Edit by edit: a minibinder against a DUF1579 domain-containing protein

The target is a DUF1579 domain-containing protein.

Target sequence: MTENAQQTLIAPTAARGVADRLVGTWTTELDNDGTPVVGLSSFSADGGVILTQLNAKNIGLGNWVATGPDTFTYNAHILAADEHGGFKGTAHIRVSGTFDSDTHWTGSGGATFHDPQGRPLRSHDGSRVTAVKFGVEN

Starting binder: SEEQKEFEEYQKSSIDILKSSDFNFFFSKSQKREWVEELIEELDEFVEENNYFSDELKEFLEELKEIRAN

In silico complex, binder last:
Amino acid sequence: MTENAQQTLIAPTAARGVADRLVGTWTTELDNDGTPVVGLSSFSADGGVILTQLNAKNIGLGNWVATGPDTFTYNAHILAADEHGGFKGTAHIRVSGTFDSDTHWTGSGGATFHDPQGRPLRSHDGSRVTAVKFGVEN
Amino acid sequence: SEEQKEFEEYQKSSIDILKSSDFNFFFSKSQKREWVEELIEELDEFVEENNYFSDELKEFLEELKEIRAN
């Protein structure tokens, strides 16, 4: 049986690598200590990442790359504020993710906090992330 | 001394991050407690080894104890 001719009118299956699956928007859950925090994330085709977390004052901006057929890594920076909103440094986020399906991935990673002068203060590797893709719905 | 100034800056910067409204989203409660305990231990050792307990260090120790208690 020949390939379905209609497939030549849509993106080839080979274009569904990491970028094809990752690009878009995701609901995430971040778990550092068994109390997950929900967030929203956006990955762009040019390698950009935007991260949000419930109750965080600032978004994260960063980059992603594919690391294997079903794997990727991303880094993002989030400005940190004290209880009065003053700048107190940056969180440098790192996550390595693996697809479980086209609409679900899991990841692990951590964070490093830097002071306002960019000096590293403390880091950990205890982050766990799950993500579910969403799109346009009717 | 320069060493004393650098230590005070390190303690102050760490306390500022620990009090940040965003910290708890990136570090767990147990990781926060571990860091606070380490800062207190480092402060106590610095005071003993250098026979130096400035007003700044006294304030930092009290802030760390308050953070630990919460």

Every structure and binding outcome here is a computational prediction, and none comes from an experiment.

The first trial makes the binder edit F25->R, and the target is predicted to find this variant a looser partner. In the binder's loop, F25 lies against target V37, N55 and A56. Arginine keeps only V37, and binder S13 loses target L121. A flexible, charged side chain seems a poor substitute for the ring. The starting design remains the reference, the best design so far, on which each trial builds.

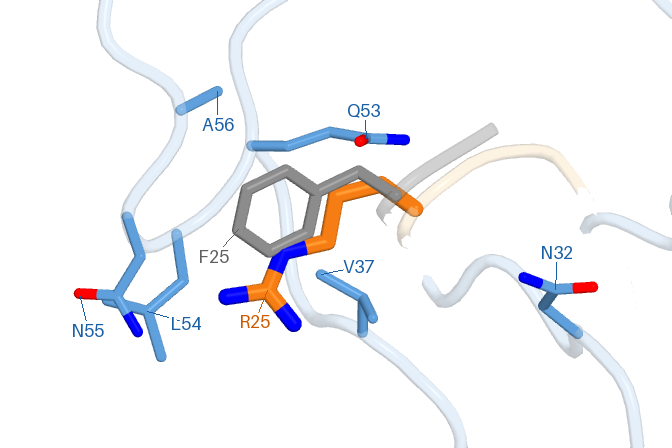
F25->R near target V37, N55 and A56, with the old side chain gray, the new one orange and target residues blue. Each close-up shows one of several predicted models, with close polar atoms joined by dashes; the text counts only contacts that most of the models share.

For D16->P, the predicted outcome is a large loss of affinity. From the binder's first helix, D16 rests against target K88 and forms a salt bridge with it. Proline removes the charge and tends to break helices, either of which could explain why the variant cannot be placed reliably on the target.

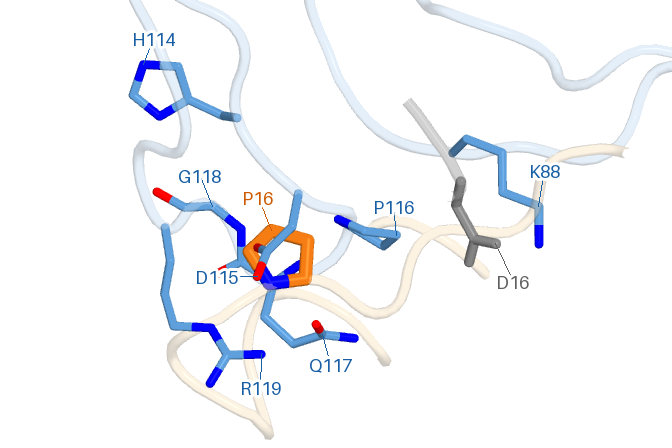
D16->P, overlaid on the earlier design's pose, near target K88 and R119.

Relative to the reference, S20->I is predicted to bind better. This loop serine hydrogen-bonds to the backbone of target A81, whereas isoleucine nestles against A80, A81 and K88. Covering alanine methyl groups and the lysine's hydrocarbon stem is probably worth more than that bond, even though binder F27 loses target H124. I20 is carried forward.

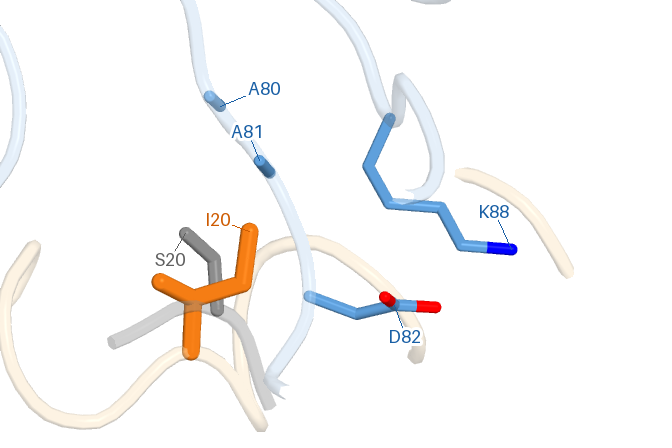
S20->I beside target A80, A81 and K88.

Predicted affinity for the W35->L variant goes down sharply. On the binder's second helix, W35 spans target F113 and R122, while leucine reaches only R122. New contacts form elsewhere, but the salt bridges from binder E9 and E34 to target R119 and R122 disappear. The broad indole ring may help seat both helices.

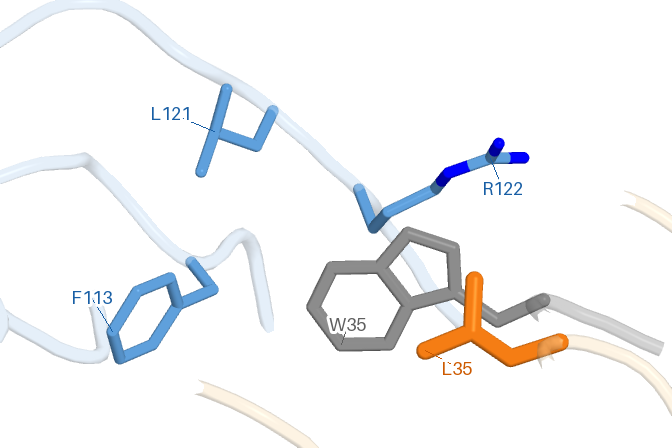
W35->L beside target F113, L121 and R122.

Modelling N50->H suggests essentially unchanged binding. Neither side chain makes a lasting target contact from this part of the second helix, and the reference keeps N50.

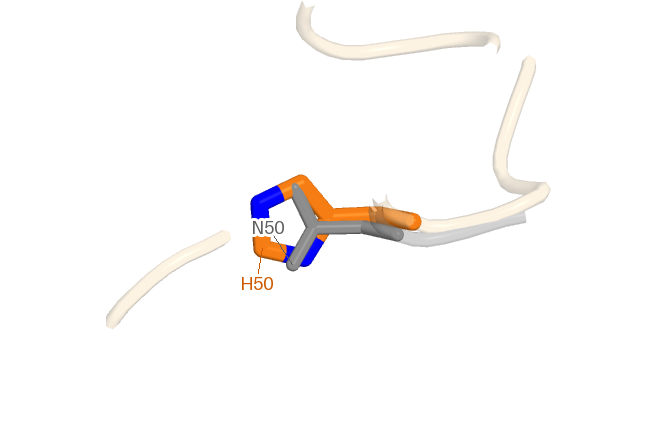
N50->H, with no target residue close enough to draw.

The variant I15->V + I20->S + D44->Y + L57->M is expected to be much looser than the reference. Binder positions 15, 44 and 57 have no stable target contact before or after. S20 only grazes target A81, and binder W35 shifts from target F113 to L121. Giving up I20 probably contributes, but the large drop cannot be assigned to one edit.

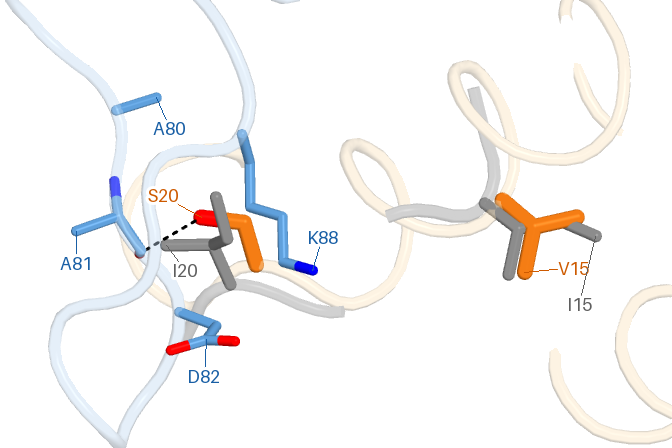
I20->S and I15->V, with target A80, A81 and K88.

If E9->D + D16->N + F23->V + F26->H is built into the binder, the target is predicted to find it a far looser partner. In the reference, E9 and D16 pair with target R119 and K88, while F23 and F26 cover a hydrophobic patch around target I78 and F113. No dependable binding arrangement emerges for the variant. Charge pairing and nonpolar packing may both suffer, and their effects cannot be separated.

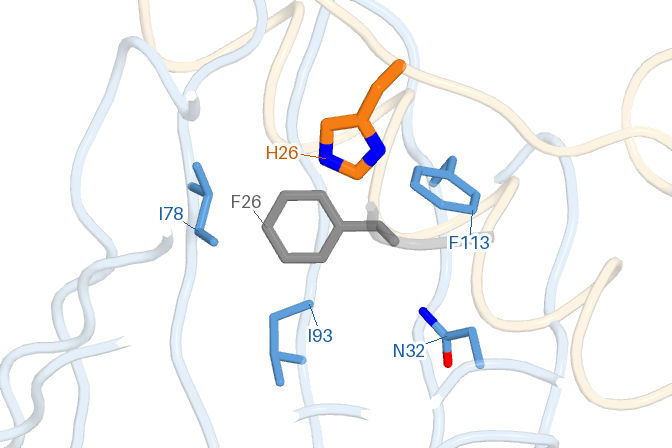
F26->H, overlaid on the earlier design's pose, near target I78, I93 and F113.

For D16->L, the prediction is a steep loss of affinity, with the binder's placement again uncertain. Leucine suits a helix but cannot form a salt bridge with target K88. This suggests that proline's problem at the same position goes beyond helix disruption.

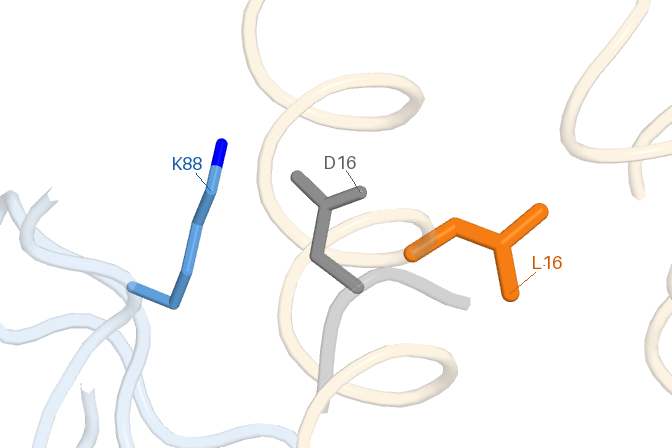
D16->L, overlaid on the earlier design's pose, beside target K88.

Compared with the reference, W35->E is predicted to bind worse. Glutamate gives up the ring's contact with target F113 and forms a salt bridge with R122, while binder E34 loses its own bridge to that arginine. The new pairing may explain why the setback is smaller than with leucine, but W35 stays.

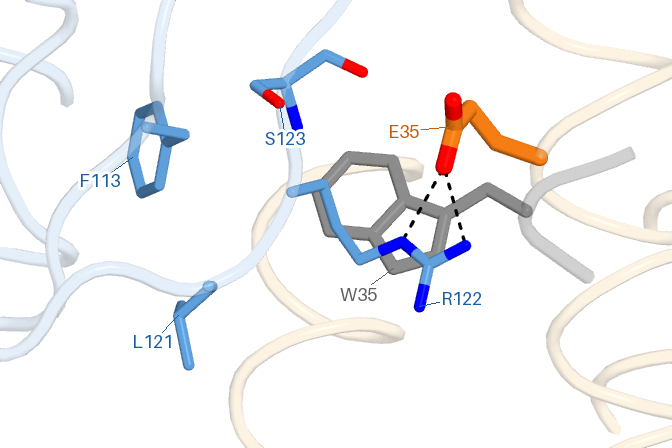
W35->E beside target F113, L121 and R122.

Computed affinity for S14->G + I20->E + F23->D + E34->R goes down. Binder position 14 only brushes target L121 either way. E20 trades nonpolar packing for a salt bridge with target K57, D23 leaves the hydrophobic patch, and R34 puts a positive charge beside target R122 where there was attraction. Any of these could hurt, and none is isolated.

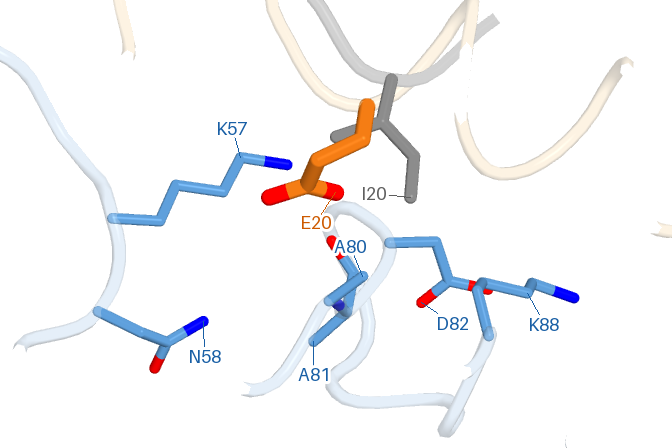
I20->E near target K57, A80, A81 and K88.

The F26->Y variant is modelled as tighter than the reference. This loop residue keeps its packing with target I78 and I93 and its backbone hydrogen bond to H124. It leaves target F113 but gains Q53, A56 and a hydrogen bond to the N58 backbone. Tyrosine appears to suit a hydrophobic site with a polar edge, and Y26 joins I20 in the reference.

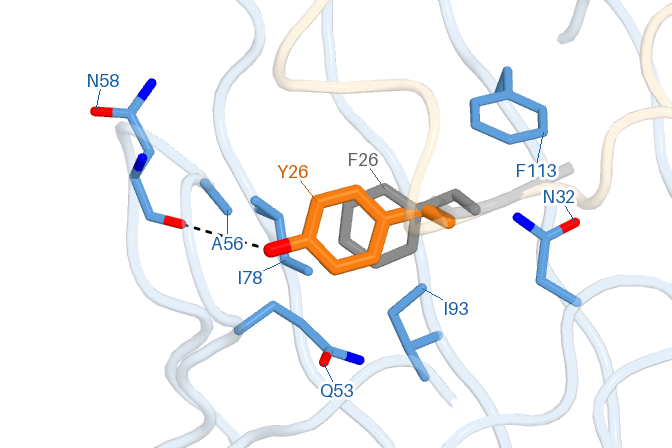
F26->Y among target Q53, A56, N58, I78 and I93.

With I20->A in place, the binder is expected to be a looser partner. Alanine scarcely reaches target A80 and loses A81 and K88. Together with the serine comparison, this suggests that the position needs bulk as well as nonpolar character.

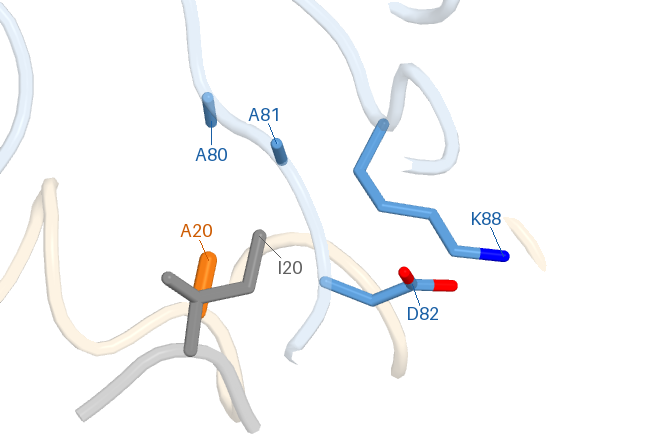
I20->A beside target A80, A81 and K88.

For F27->Y, the predicted outcome is no real change in affinity. Either ring leans from the binder's loop onto target F113. Unlike at position 26, the added hydroxyl finds no target partner, and the reference keeps F27.

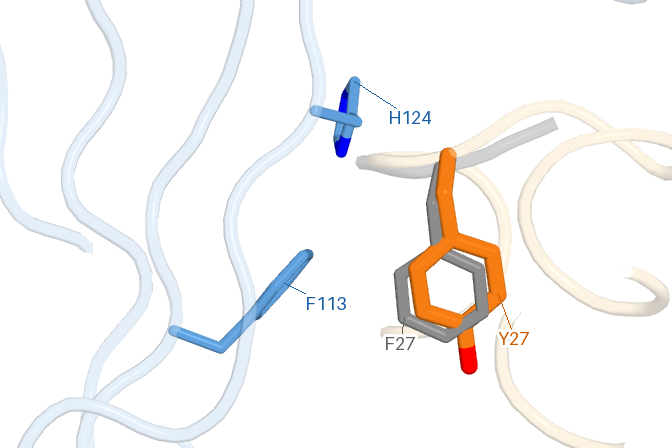
F27->Y beside target F113 and H124.

Relative to the reference, D16->E is predicted to bind far worse. The charge is the same, yet glutamate only skims target K88 and the salt bridge is gone. Binder S13 and I20 also lose target L121 and A80, respectively, although Y26 and F27 gain contacts. An extra methylene apparently spoils the geometry, so charge alone seems insufficient here.

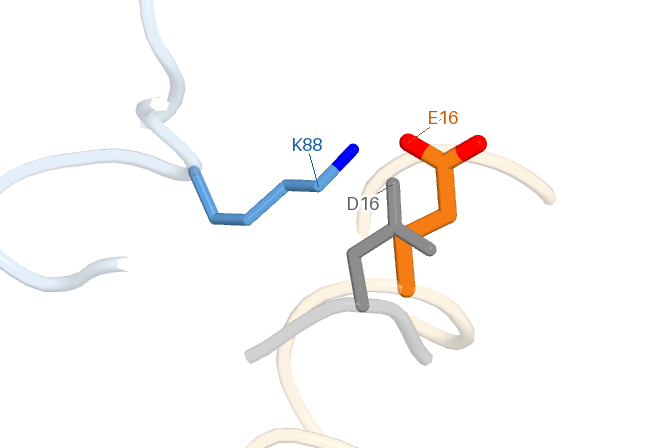
D16->E beside target K88.

Predicted affinity for F23->L + F25->G + F27->L + K58->E goes up. L23 retains only target A80, L27 still meets target F113, and binder position 58, in the third helix, stays out of steady contact. G25 gives up side-chain packing but forms a backbone-to-backbone hydrogen bond with target N55. Binder D22 gains a similar bond with target K57, and W35 adds target L121, while binder K29 loses its bond to target N32. Smaller side chains and glycine's flexibility may let the loop's backbone lie closer to the target. No single edit can be credited, and all four are carried forward.

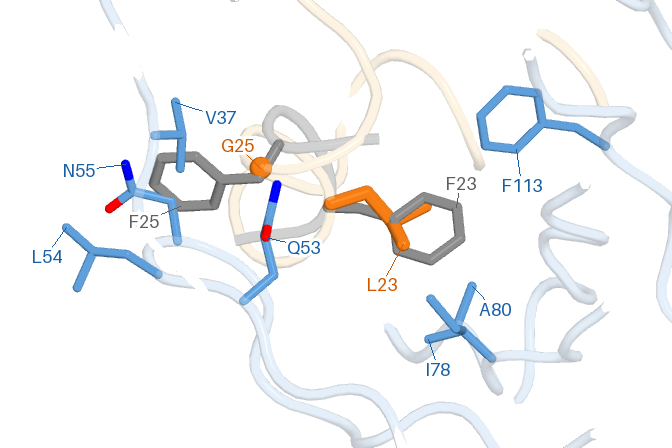
F25->G and F23->L near target V37, N55, I78, A80 and F113.

Modelling Y26->R suggests much poorer binding. Arginine still touches target Q53, I78 and I93, and even hydrogen-bonds to Q53, but loses A56. Elsewhere, the bridge from binder E9 to target R119 and the backbone bond from binder D22 to target K57 vanish. Holding a charge against isoleucines probably costs more than the new bond repays.

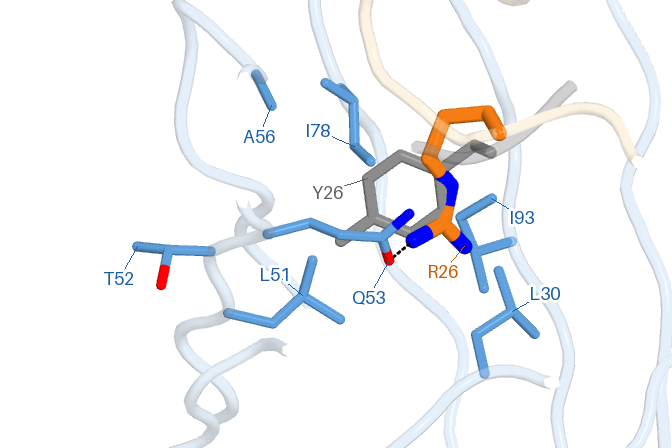
Y26->R among target Q53, A56, I78 and I93.

The D22->N variant is expected to be looser than the reference. In the binder's loop, D22 holds target K57 through packing, a salt bridge and a backbone hydrogen bond. Asparagine, similar in size but neutral, merely rests against target A56 and K57. The charge likely helps position this stretch of backbone, and D22 is retained.

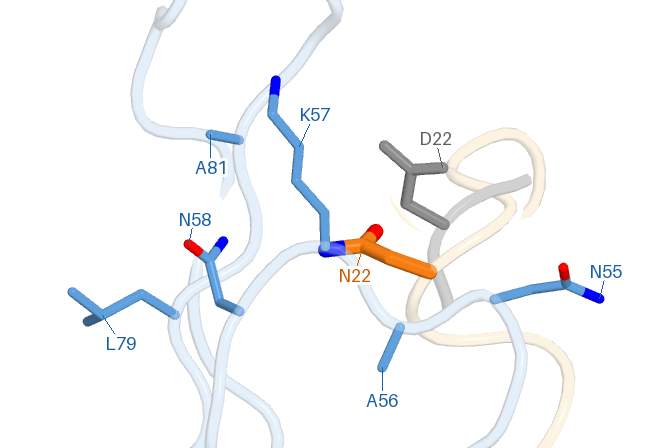
D22->N near target A56 and K57.

The best design overall carries S20->I + F23->L + F25->G + F26->Y + F27->L + K58->E. It is predicted to bind far better than the start, with a confidently modelled interface.

Final binder: SEEQKEFEEYQKSSIDILKISDLNGYLSKSQKREWVEELIEELDEFVEENNYFSDELEEFLEELKEIRAN

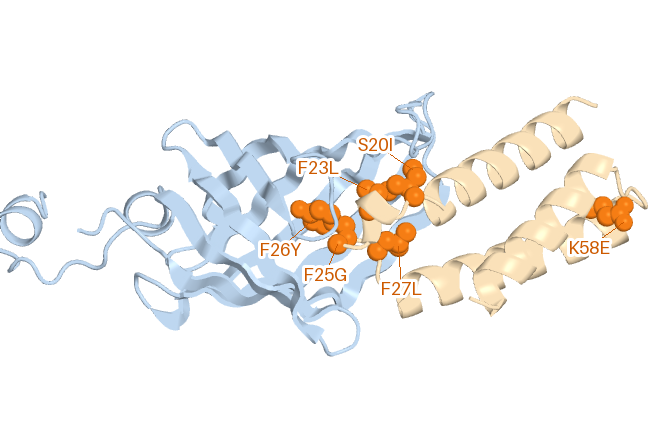
The final complex, with the target pale blue, the binder pale orange and the side chains that differ from the start as orange spheres.

The predictions favor a binder with nonpolar anchors flanked by well-placed acids. The anchors are a bulky aliphatic residue at position 20 against target A80, A81 and K88, tyrosine at 26 against target Q53, A56, I78 and I93, and tryptophan at 35 across target F113, L121 and R122. Aspartate is preferred at binder positions 16 and 22, facing target K88 and K57. Binder E9 pairs with target R119, and E34 and E38 with R122, though none of these glutamates is tested alone. In the loop, L23, G25 and L27 are favored as a group that arrives together with E58.

The predictions argue against replacing binder D16, even with glutamate, neutralizing D22, shrinking I20 or W35, and putting arginine at position 25 or 26.